Reading a binder surface one substitution at a time: a minibinder against an HTH cro/C1-type protein

The surface covered here belongs to the HTH cro/C1-type domain-containing protein from Synergistes jonesii. It takes in part of the helical region near the start of the chain, rich in charged side chains, and a more hydrophobic stretch further along. Helix-turn-helix domains of this family are best known for binding DNA. The binder is a small helical protein of 94 residues.

Target sequence: MENFGIRLARLRKEKRLRRSDLAEVIGIDTETIARYERGEREPKLSDALTLADMLGVSLDYLAKGDEAQNKGDYFDGKDNICVLTTDIENAVISADTAKESVSVPRALVGKIDVNTPPFSLKITDDSMSSFGVKRGGYLIINPAERVDDFDIILVAYKSKTAIKRFQKMPDGAVRLLSPDGGDIDIPKEYIDDRNVFRIIGKAVLFQYSETIKLDHTF
Starting binder sequence: SDDDEESERIRQRIIEAMREYIRENPNVSGLGEFLYDIFVNSDGNQAEIAEVLSNIFAQILRLYLEQNDEEDDPQRRMIIRIIGLLRKYYLRNQ

In silico complex, binder last:
């Protein structure tokens, strides 16, 4: 029967992680990881959560092993997607939205690839209502998805970020359609200049919740 | 103070590590640059922003480990370093 320390060491080795890798991520000494694996010390809850996340298992499985209700190698059909910003133009996250996440059906997120995890923007005004993107909802951005004509995208242009509708022009230029009706034409020469123009990702889902917060609190 | 100087030193190490990440991943989407911009542009709450960014990079690492299993991959080390610096910054300034 596998105890916690032996399970931790096995999972780490399966992911081909060194003890120093876990230690660096958590911000503790490598010897402390070794003590966990030898059963000489148990991690505090916050460290155990981080370990479980890195190892792709549930905290319950990390703690209980085969007695856990789920191993957590499963994706339960949903992903927790971090909320990054509420001031899209200036690429700023507000303190009010820090640590917020949204649960999204995995099938609706699309392709996921290394270095391109999906993320969410919290929509705080009605400026994008013509795109069907309303205040109080979450716009899910997937950087790994291919962008086609008329897709809604998050884009950086001349040091500003914005949600636009993408349009490929016959001459190889790109037109960005604003929710408020203004168009921006991006000359072909800028399209490959990442210092001027970058597509950050495709909007793949808008998840509006009318029940996020009630007017009355108990 | 010495604590403020150490926090600023860690902050500069984060900036350099993120710039290196962006340079070594030129064919990915603009996500790396976007995360960098969030880190350098956000007013106040730098510790909380660092925590959010560490969670995003932890997701990047998890996806990378699921799709690649090479132990000595420089990409894994680069991502691990960014996460560690961000968490060190967060914990120090919380």
């Amino acid at each position: 029967m596998e105890n916690f320390g032996i399970r931790l060491a096995r999972l780490r080795k399966e992911k081909r992680l060194r003890r120093s890798d876990l230690a660096e991520v958590i911000g503790i000494d490598t010897e402390t990881i070794a003590r966990y694996e030898r059963g000489e010390r148990e991690p505090k809850l916050s460290d155990a959560l981080t370990l479980a996340d890195m190892l792709g298992v549930s905290l319950d499985y990390l703690a209980k092993g085969d007695e856990a209700q789920n191993k957590g190698d499963y994706f339960d059909g949903k992903d927790n997607i971090c909320v990054l910003t509420t001031d899209i133009e200036n690429a700023v996250i507000s303190a009010d939205t820090a640590k917020e996440s949204v649960s999204v059906p995995r099938a609706l997120v699309g392709k996921i690839d290394v270095n391109t995890p999906p993320f969410s923007l919290k929509i705080t005004d009605d400026s994008m209502s013509s795109f069907g993107v309303k205040r109080g909802g979450y716009l899910i951005i997937n950087p790994a998805e291919r962008v086609d004509d008329f897709d809604i995208i998050l884009v950086a242009y001349k040091s500003k970020t914005a949600i636009k509708r993408f349009q490929k022009m016959p001459d190889g230029a790109v037109r960005l359609l604003s929710p408020d009706g203004g168009d921006i034409d991006i000359p072909k020469e800028y399209i490959d200049d990442r210092n001027v123009f970058r597509i950050i990702g495709k909007a793949v889902l808008f998840q509006y919740s009318e029940t996020i917060k009630l007017d009355h609190t108990f | 103070s010495d604590d403020d100087e150490e926090s600023e030193r860690i902050r500069q190490r984060i900036i350099e590590a993120m710039r290196e990440y962006i340079r070594e991943n030129p064919n990915v989407s603009g996500l790396g640059e976007f995360l960098y911009d969030i880190f350098v542009n956000s007013d106040g709450n730098q510790a909380e922003i660092a925590e959010v960014l560490s969670n995003i990079f932890a997701q990047i690492l998890r996806l990378y480990l699921e799709q690649n299993d090479e132990e000595d991959d420089p990409q894994r080390r680069m991502i691990i370093r960014i996460i560690g610096l961000l968490r060190k910054y967060y914990l120090r300034n919380q």

In the starting model, the binder's helix 2 and helix 3 lie against hydrophobic target residues such as L84, A91 and P117. Helix 4 and the loop before it face the target's K15, R16, R18, D21, E24 and V25. Each mutant below is compared with the reference, meaning the best design so far. Structures and outcomes alike are computed: they reflect predicted interface quality, and no experiment stands behind them.

Problem: I'm tempted to drop R62E+R76Q from the panel. Would that mean missing a better predicted binder?

Solution: No, drop it; predicted binding declines sharply. In the reference, R62 on helix 3 packs against the target's F75, while the side chain of R76 on helix 4 hydrogen-bonds to the backbone of target K15 and R16. With both substitutions, the model finds no dependable placement for the binder, so there are no new contacts to compare. Glutamine is shorter than arginine and uncharged, so it may serve the K15 and R16 backbone less well, but the pair can't be separated. The reference stays.

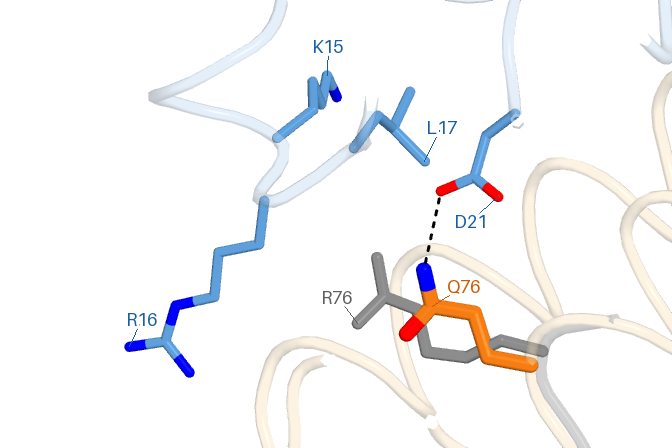
Close-up of R76Q, with the old side chain in gray, the new one in orange and target residues K15, R16, L17 and D21 in blue. Throughout, dashed lines are the polar contacts of just the one model drawn; a bond that most other predictions lack is treated as absent in the text.

Problem: Is N45D+N55R predicted to be deleterious to binding of the target?

Solution: No; it is predicted to be advantageous, and this mutant becomes the reference. N45, in a loop, packs on target A95, and D45 makes no lasting contact. On helix 3, N55 only grazes target C82, whereas R55 packs on target D53. Nearby E51 loses its salt bridge with target K99 and now sits close to D53, acid beside acid. The likely benefit is a positive charge placed next to the acidic D53, though the N45D half is not tested separately.

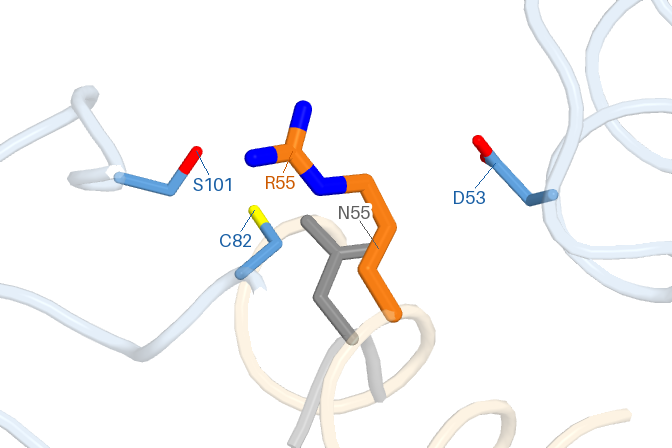
Close-up of N55R, with target residues D53, C82 and S101.

Problem: True or false: the R55N+Y64R variant would outperform the reference in predicted binding to the target.

Solution: False, it would underperform by a wide margin in the prediction. Before the change, R55 packs on target D53 and Y64, also on helix 3, packs on target V114. Afterwards the model can't settle the binder on the target, so the fate of those contacts is unknown. Asparagine carries no charge to offer D53, which may be part of the problem; Y64R could equally contribute. The reference keeps R55 and Y64.

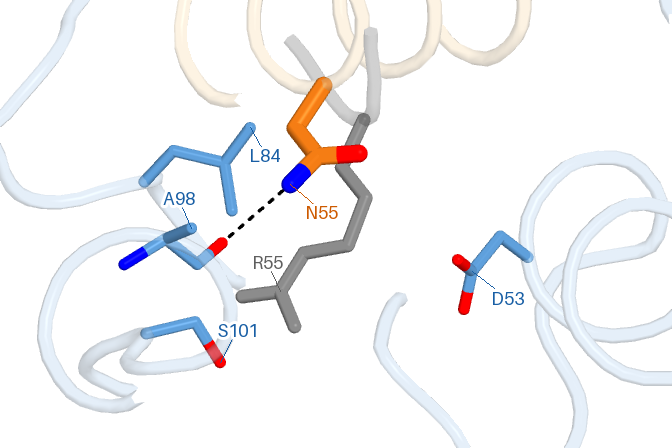
Close-up of R55N, with target residues D53, L84, A98 and S101.

Problem: Does the V52Y variant bind the target less well than the reference, as predicted?

Solution: No, just as well, according to the model. V52 on helix 3 has only light contact with target L84 and A98. Y52 reaches much more: it packs on C82, V83, L84, I93 and A98, and its side chain hydrogen-bonds to the backbone of V83 and L84. Elsewhere, V28 lets go of target N115 and Q67 of V114, while S29 picks up P143. Perhaps the losses offset the gains; either way, a longer contact list brings no predicted improvement. The reference is unchanged.

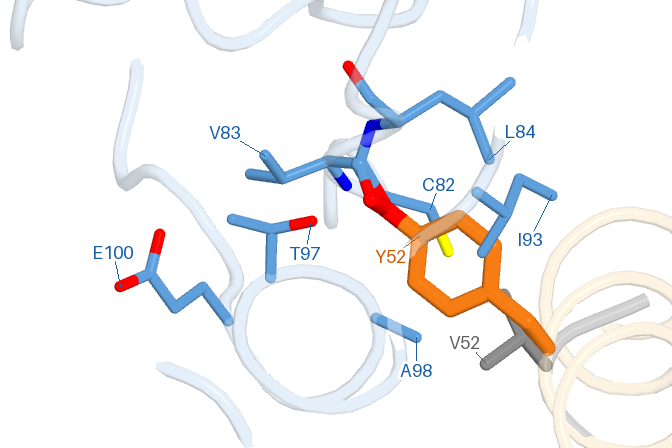
Close-up of V52Y, with target residues C82, V83, L84, I93, T97, A98 and E100.

Problem: Consider A58W+I60L. Does it raise, lower, or preserve predicted binding to the target?

Solution: Lowers it, and by a lot, in the prediction. A58 on helix 3 lightly touches target D53 and M54, and I60 on the same helix packs on target P117. The mutant has no reliable modelled placement, so its contacts can't be read. Tryptophan is far bulkier than alanine, and a plausible reading is that it doesn't fit so close to the target. I60L is a gentler change, but the two were made together. The reference carries on without them.

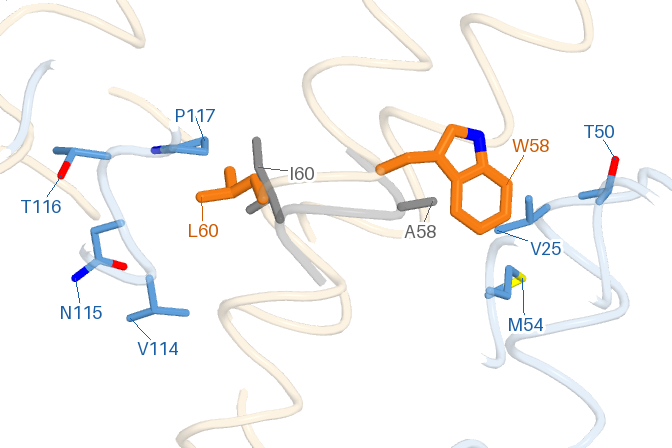
Close-up of A58W and I60L, with target residues V25, T50, M54, V114, N115, T116 and P117.

Problem: True or false: E51R is predicted to make the binder a weaker binder of the target.

Solution: False, it is predicted to become a stronger binder, and R51 joins the reference. E51 on helix 3 sits near target D53, where two negative charges face each other. R51 itself makes no lasting contact, but its neighbors change: R55 now forms a salt bridge with D53, and R62 packs on target K15 despite their like charges. Removing the acid probably eases repulsion around D53. Here a single substitution accounts for the whole change.

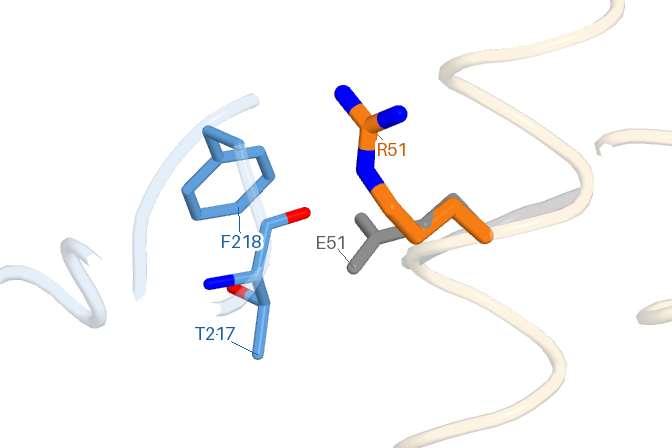
Close-up of E51R, with target residues T217 and F218.

Problem: I'm tempted to drop R62S from the panel. Would that mean missing a better predicted binder?

Solution: No, drop it; predicted binding declines. In the current reference, R62 on helix 3 packs on target K15, L55 and G56, and its side chain hydrogen-bonds to the backbone of D53 and M54. S62 does no more than brush K15. The disturbance spreads: Y64 loses target V114, while L65 loses its backbone hydrogen bond to R16 and its packing on L17. Serine is probably too short to replace arginine's reach. The reference keeps R62.

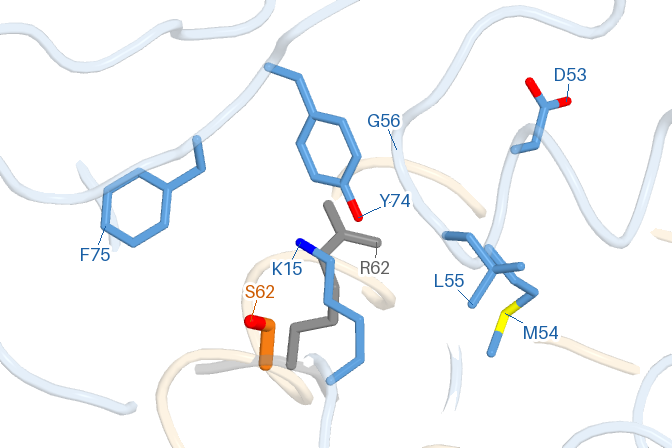
Close-up of R62S, with target residues K15, D53, M54, L55, G56, Y74 and F75.

Problem: Is I49Y+L65R predicted to be deleterious to binding of the target?

Solution: Yes, strongly deleterious in the prediction. I49 on helix 3 has no lasting target contact to lose. L65, further along that helix, packs on target R16 and L17, and its backbone hydrogen-bonds to R16. The mutant gives no trustworthy placement, so its new contacts stay unknown. One likely difficulty is that R65 would bring a positive charge up to the already positive R16, although I49Y may matter too. Neither substitution is kept.

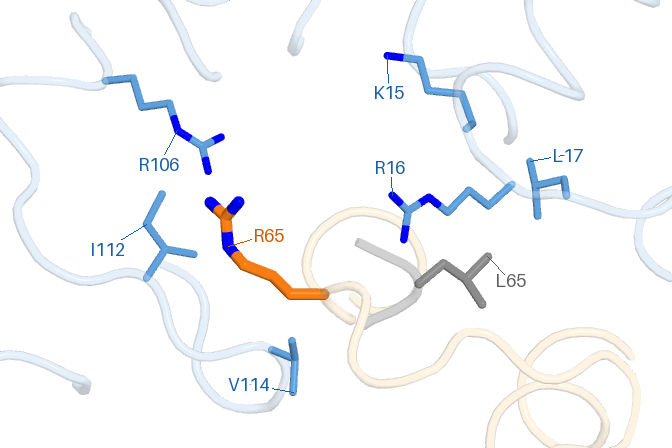
Close-up of L65R, laid onto the earlier design's pose, with target residues K15, R16, L17, R106, I112 and V114.

Problem: True or false: the R55T+E66D variant would outperform the reference in predicted binding to the target.

Solution: False, it would underperform in the prediction. Both residues are on helix 3. R55 packs on target D53 and forms a salt bridge with it; T55 keeps only a hydrogen bond. E66 gives up a salt bridge with target R106, and D66 makes a backbone hydrogen bond to R16 instead. New contacts by S29 with I200 and L63 with F75 don't rescue the mutant. Threonine's lack of charge may weaken the hold on D53, but E66D shares the blame. The reference stands.

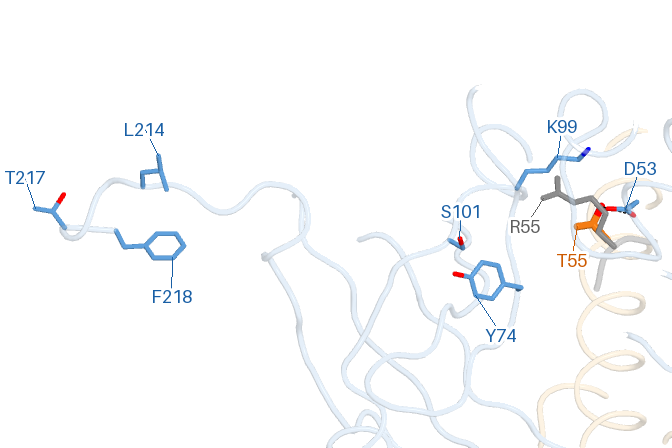
Close-up of R55T, with target residues D53, Y74, K99, S101, L214, T217 and F218.

Problem: Does the Y21I+R87S variant bind the target less well than the reference, as predicted?

Solution: Yes, less well, in the prediction. Y21 on helix 1 lightly touches target N115, and I21 has no lasting contact. R87 on helix 4 is much busier: it packs on target V25, I26 and T50, forms a salt bridge with D47, and hydrogen-bonds through its side chain to T50 and to the backbone of I26. S87 merely grazes V25 and T50. The binder also shifts, and E33 loses its salt bridge with target R194. Serine has no charge to pair with D47, a probable cost, though the double change leaves this unproven. R87 and Y21 remain.

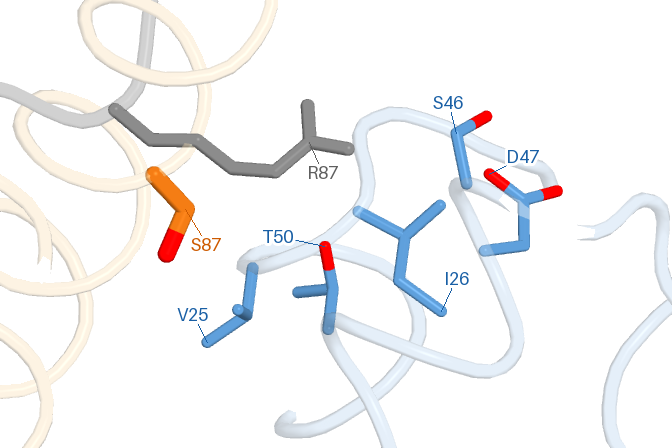
Close-up of R87S, with target residues V25, I26, S46, D47 and T50.

Problem: Consider R55N+D72Q. Does it raise, lower, or preserve predicted binding to the target?

Solution: Lowers it, by a large margin in the prediction. R55 on helix 3 packs on and forms a salt bridge with target D53; N55 has only faint contact with D53 and L84. D72, in the loop before helix 4, touches target R18 lightly, and so does Q72. Further away, A58 loses M54, and R87 loses V25 and I26. The missing charge opposite D53 is a reasonable suspect, but D72Q also removes a charge, near R18. The reference is unchanged.

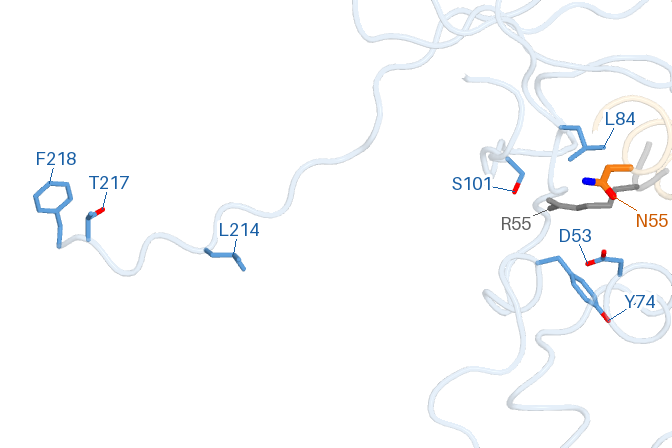
Close-up of R55N, with target residues D53, Y74, L84, S101, L214, T217 and F218.

Problem: True or false: Y64L+I83V is predicted to make the binder a weaker binder of the target.

Solution: True, it is predicted to become weaker. On helix 3, Y64 packs on target V114, and L64 does the same. On helix 4, I83 packs on target V25 and M54, while V83 keeps only V25. Valine is smaller than isoleucine, so it may fill the space beside M54 less well. The contact change points to position 83, but it doesn't prove that Y64L is harmless. Both original residues stay in the reference.

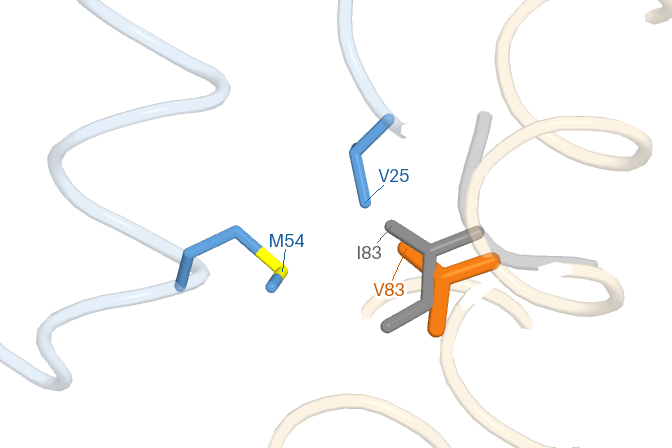
Close-up of I83V, with target residues V25 and M54.

Problem: I'm tempted to drop L65N+E66F from the panel. Would that mean missing a better predicted binder?

Solution: No, drop it; predicted binding declines. L65 packs on target R16 and L17 and makes a backbone hydrogen bond to R16. N65 still packs on R16, and its side chain bonds to that residue's backbone, but L17 is lost. F66 gains packing on K15 and R16 where E66 had a salt bridge with R106. R62 and R76 also lose hydrogen bonds to the target backbone. Polar asparagine is probably a poorer match for L17, though the effect of E66F can't be separated. The reference holds.

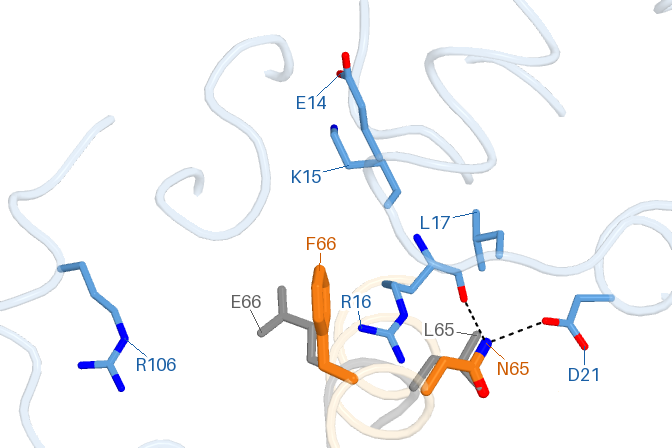
Close-up of L65N and E66F, with target residues E14, K15, R16, L17, D21 and R106.

Problem: Is I56V predicted to be deleterious to binding of the target?

Solution: No, it is predicted to be neutral. I56 on helix 3 packs on target L84, and V56 packs on the same residue. Valine is slightly smaller but still hydrophobic, which probably explains why so little changes. With no predicted advantage, the reference keeps isoleucine.

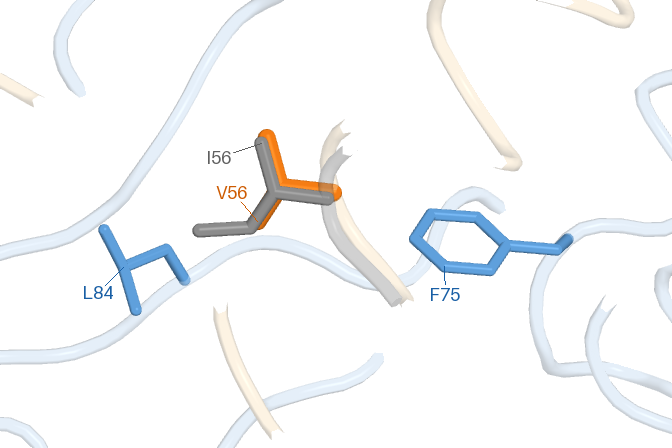
Close-up of I56V, with target residues F75 and L84.

Problem: True or false: the S29E+Y64H variant would outperform the reference in predicted binding to the target.

Solution: True, it would outperform it in the prediction, and both substitutions are carried forward. The contacts don't explain why. S29, in a loop, lightly touches target T116, P143, R194, I199 and I200, while E29 has no lasting contact. Y64 packs on target V114, and H64 doesn't. The binder shifts on the target, L31 loses T116 and F119, and E33 loses its salt bridge with R194. Neither substitution can be credited alone.

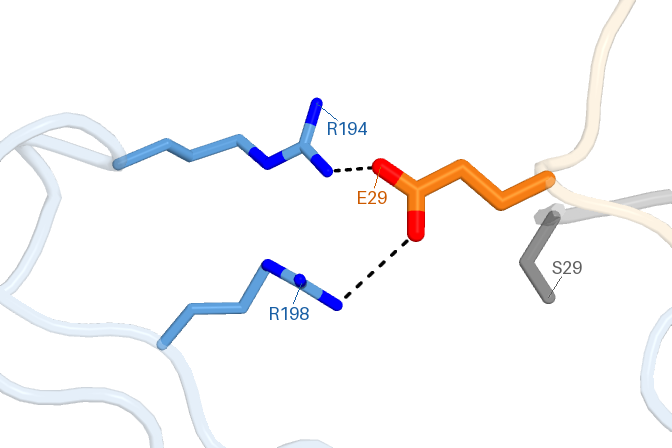
Close-up of S29E, with the old binder laid onto the new pose and target residues R194 and R198.

Problem: Does the L35D+L65F variant bind the target less well than the reference, as predicted?

Solution: Yes, less well, in the prediction. Position 35 on helix 2 makes no lasting target contact with either residue. L65 packs on target R16 and L17 and has its backbone hydrogen bond to R16; F65 has none of these. The binder shifts, and the salt bridge to target D53 passes from R55 to R51. Phenylalanine's larger ring may not fit where leucine does, but L35D could also contribute. The reference keeps both leucines.

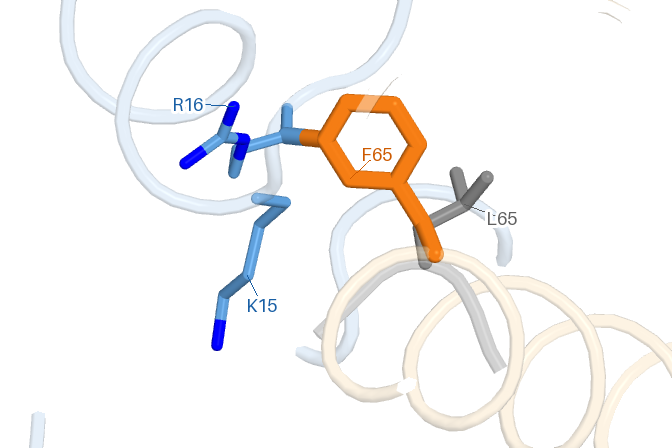
Close-up of L65F, with the old binder laid onto the new pose and target residues K15 and R16.

The best design overall is therefore the reference carrying S29E, N45D, E51R, N55R and Y64H. It is predicted to be far better than the starting design.

Final binder sequence: SDDDEESERIRQRIIEAMREYIRENPNVEGLGEFLYDIFVNSDGDQAEIARVLSRIFAQILRLHLEQNDEEDDPQRRMIIRIIGLLRKYYLRNQ

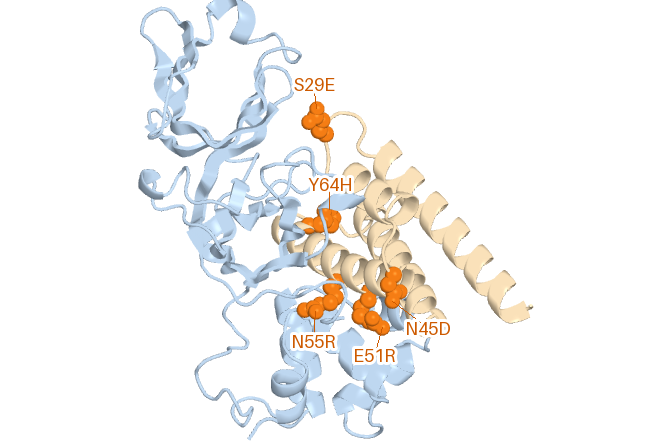
The whole final complex, with the target in pale blue, the binder in pale orange and the side chains that differ from the start as orange spheres.

What does this target want from a binder? The predictions favor a footprint built from helices 3 and 4 over the target's K15 to R18, D21 to I26, and D47 to G56.

Arginines do much of the work. R55 pairs with target D53, and every mutant that replaced it fell, though always with a second substitution. R62 has the clearest case, since R62S alone lowers the prediction. R87 meets D47, T50 and I26, and R76 meets D21 and the R16 backbone; their support comes only from paired changes.

Between them, the predictions favor hydrophobic side chains of the right size: L65 against L17, and I83 against V25 and M54. Arginine, asparagine and phenylalanine at 65 all came with declines, each time in company. A58 is best left small, with the same caution. I80 packs on D21, E24 and V25 but was never varied.

Avoid an acid facing D53, as E51R shows on its own. Don't count on extra contacts, because V52Y adds many for no predicted gain. Position 56 accepts valine or isoleucine equally, and position 64 remains open: histidine arrived with a gain, arginine and leucine with losses, and never alone.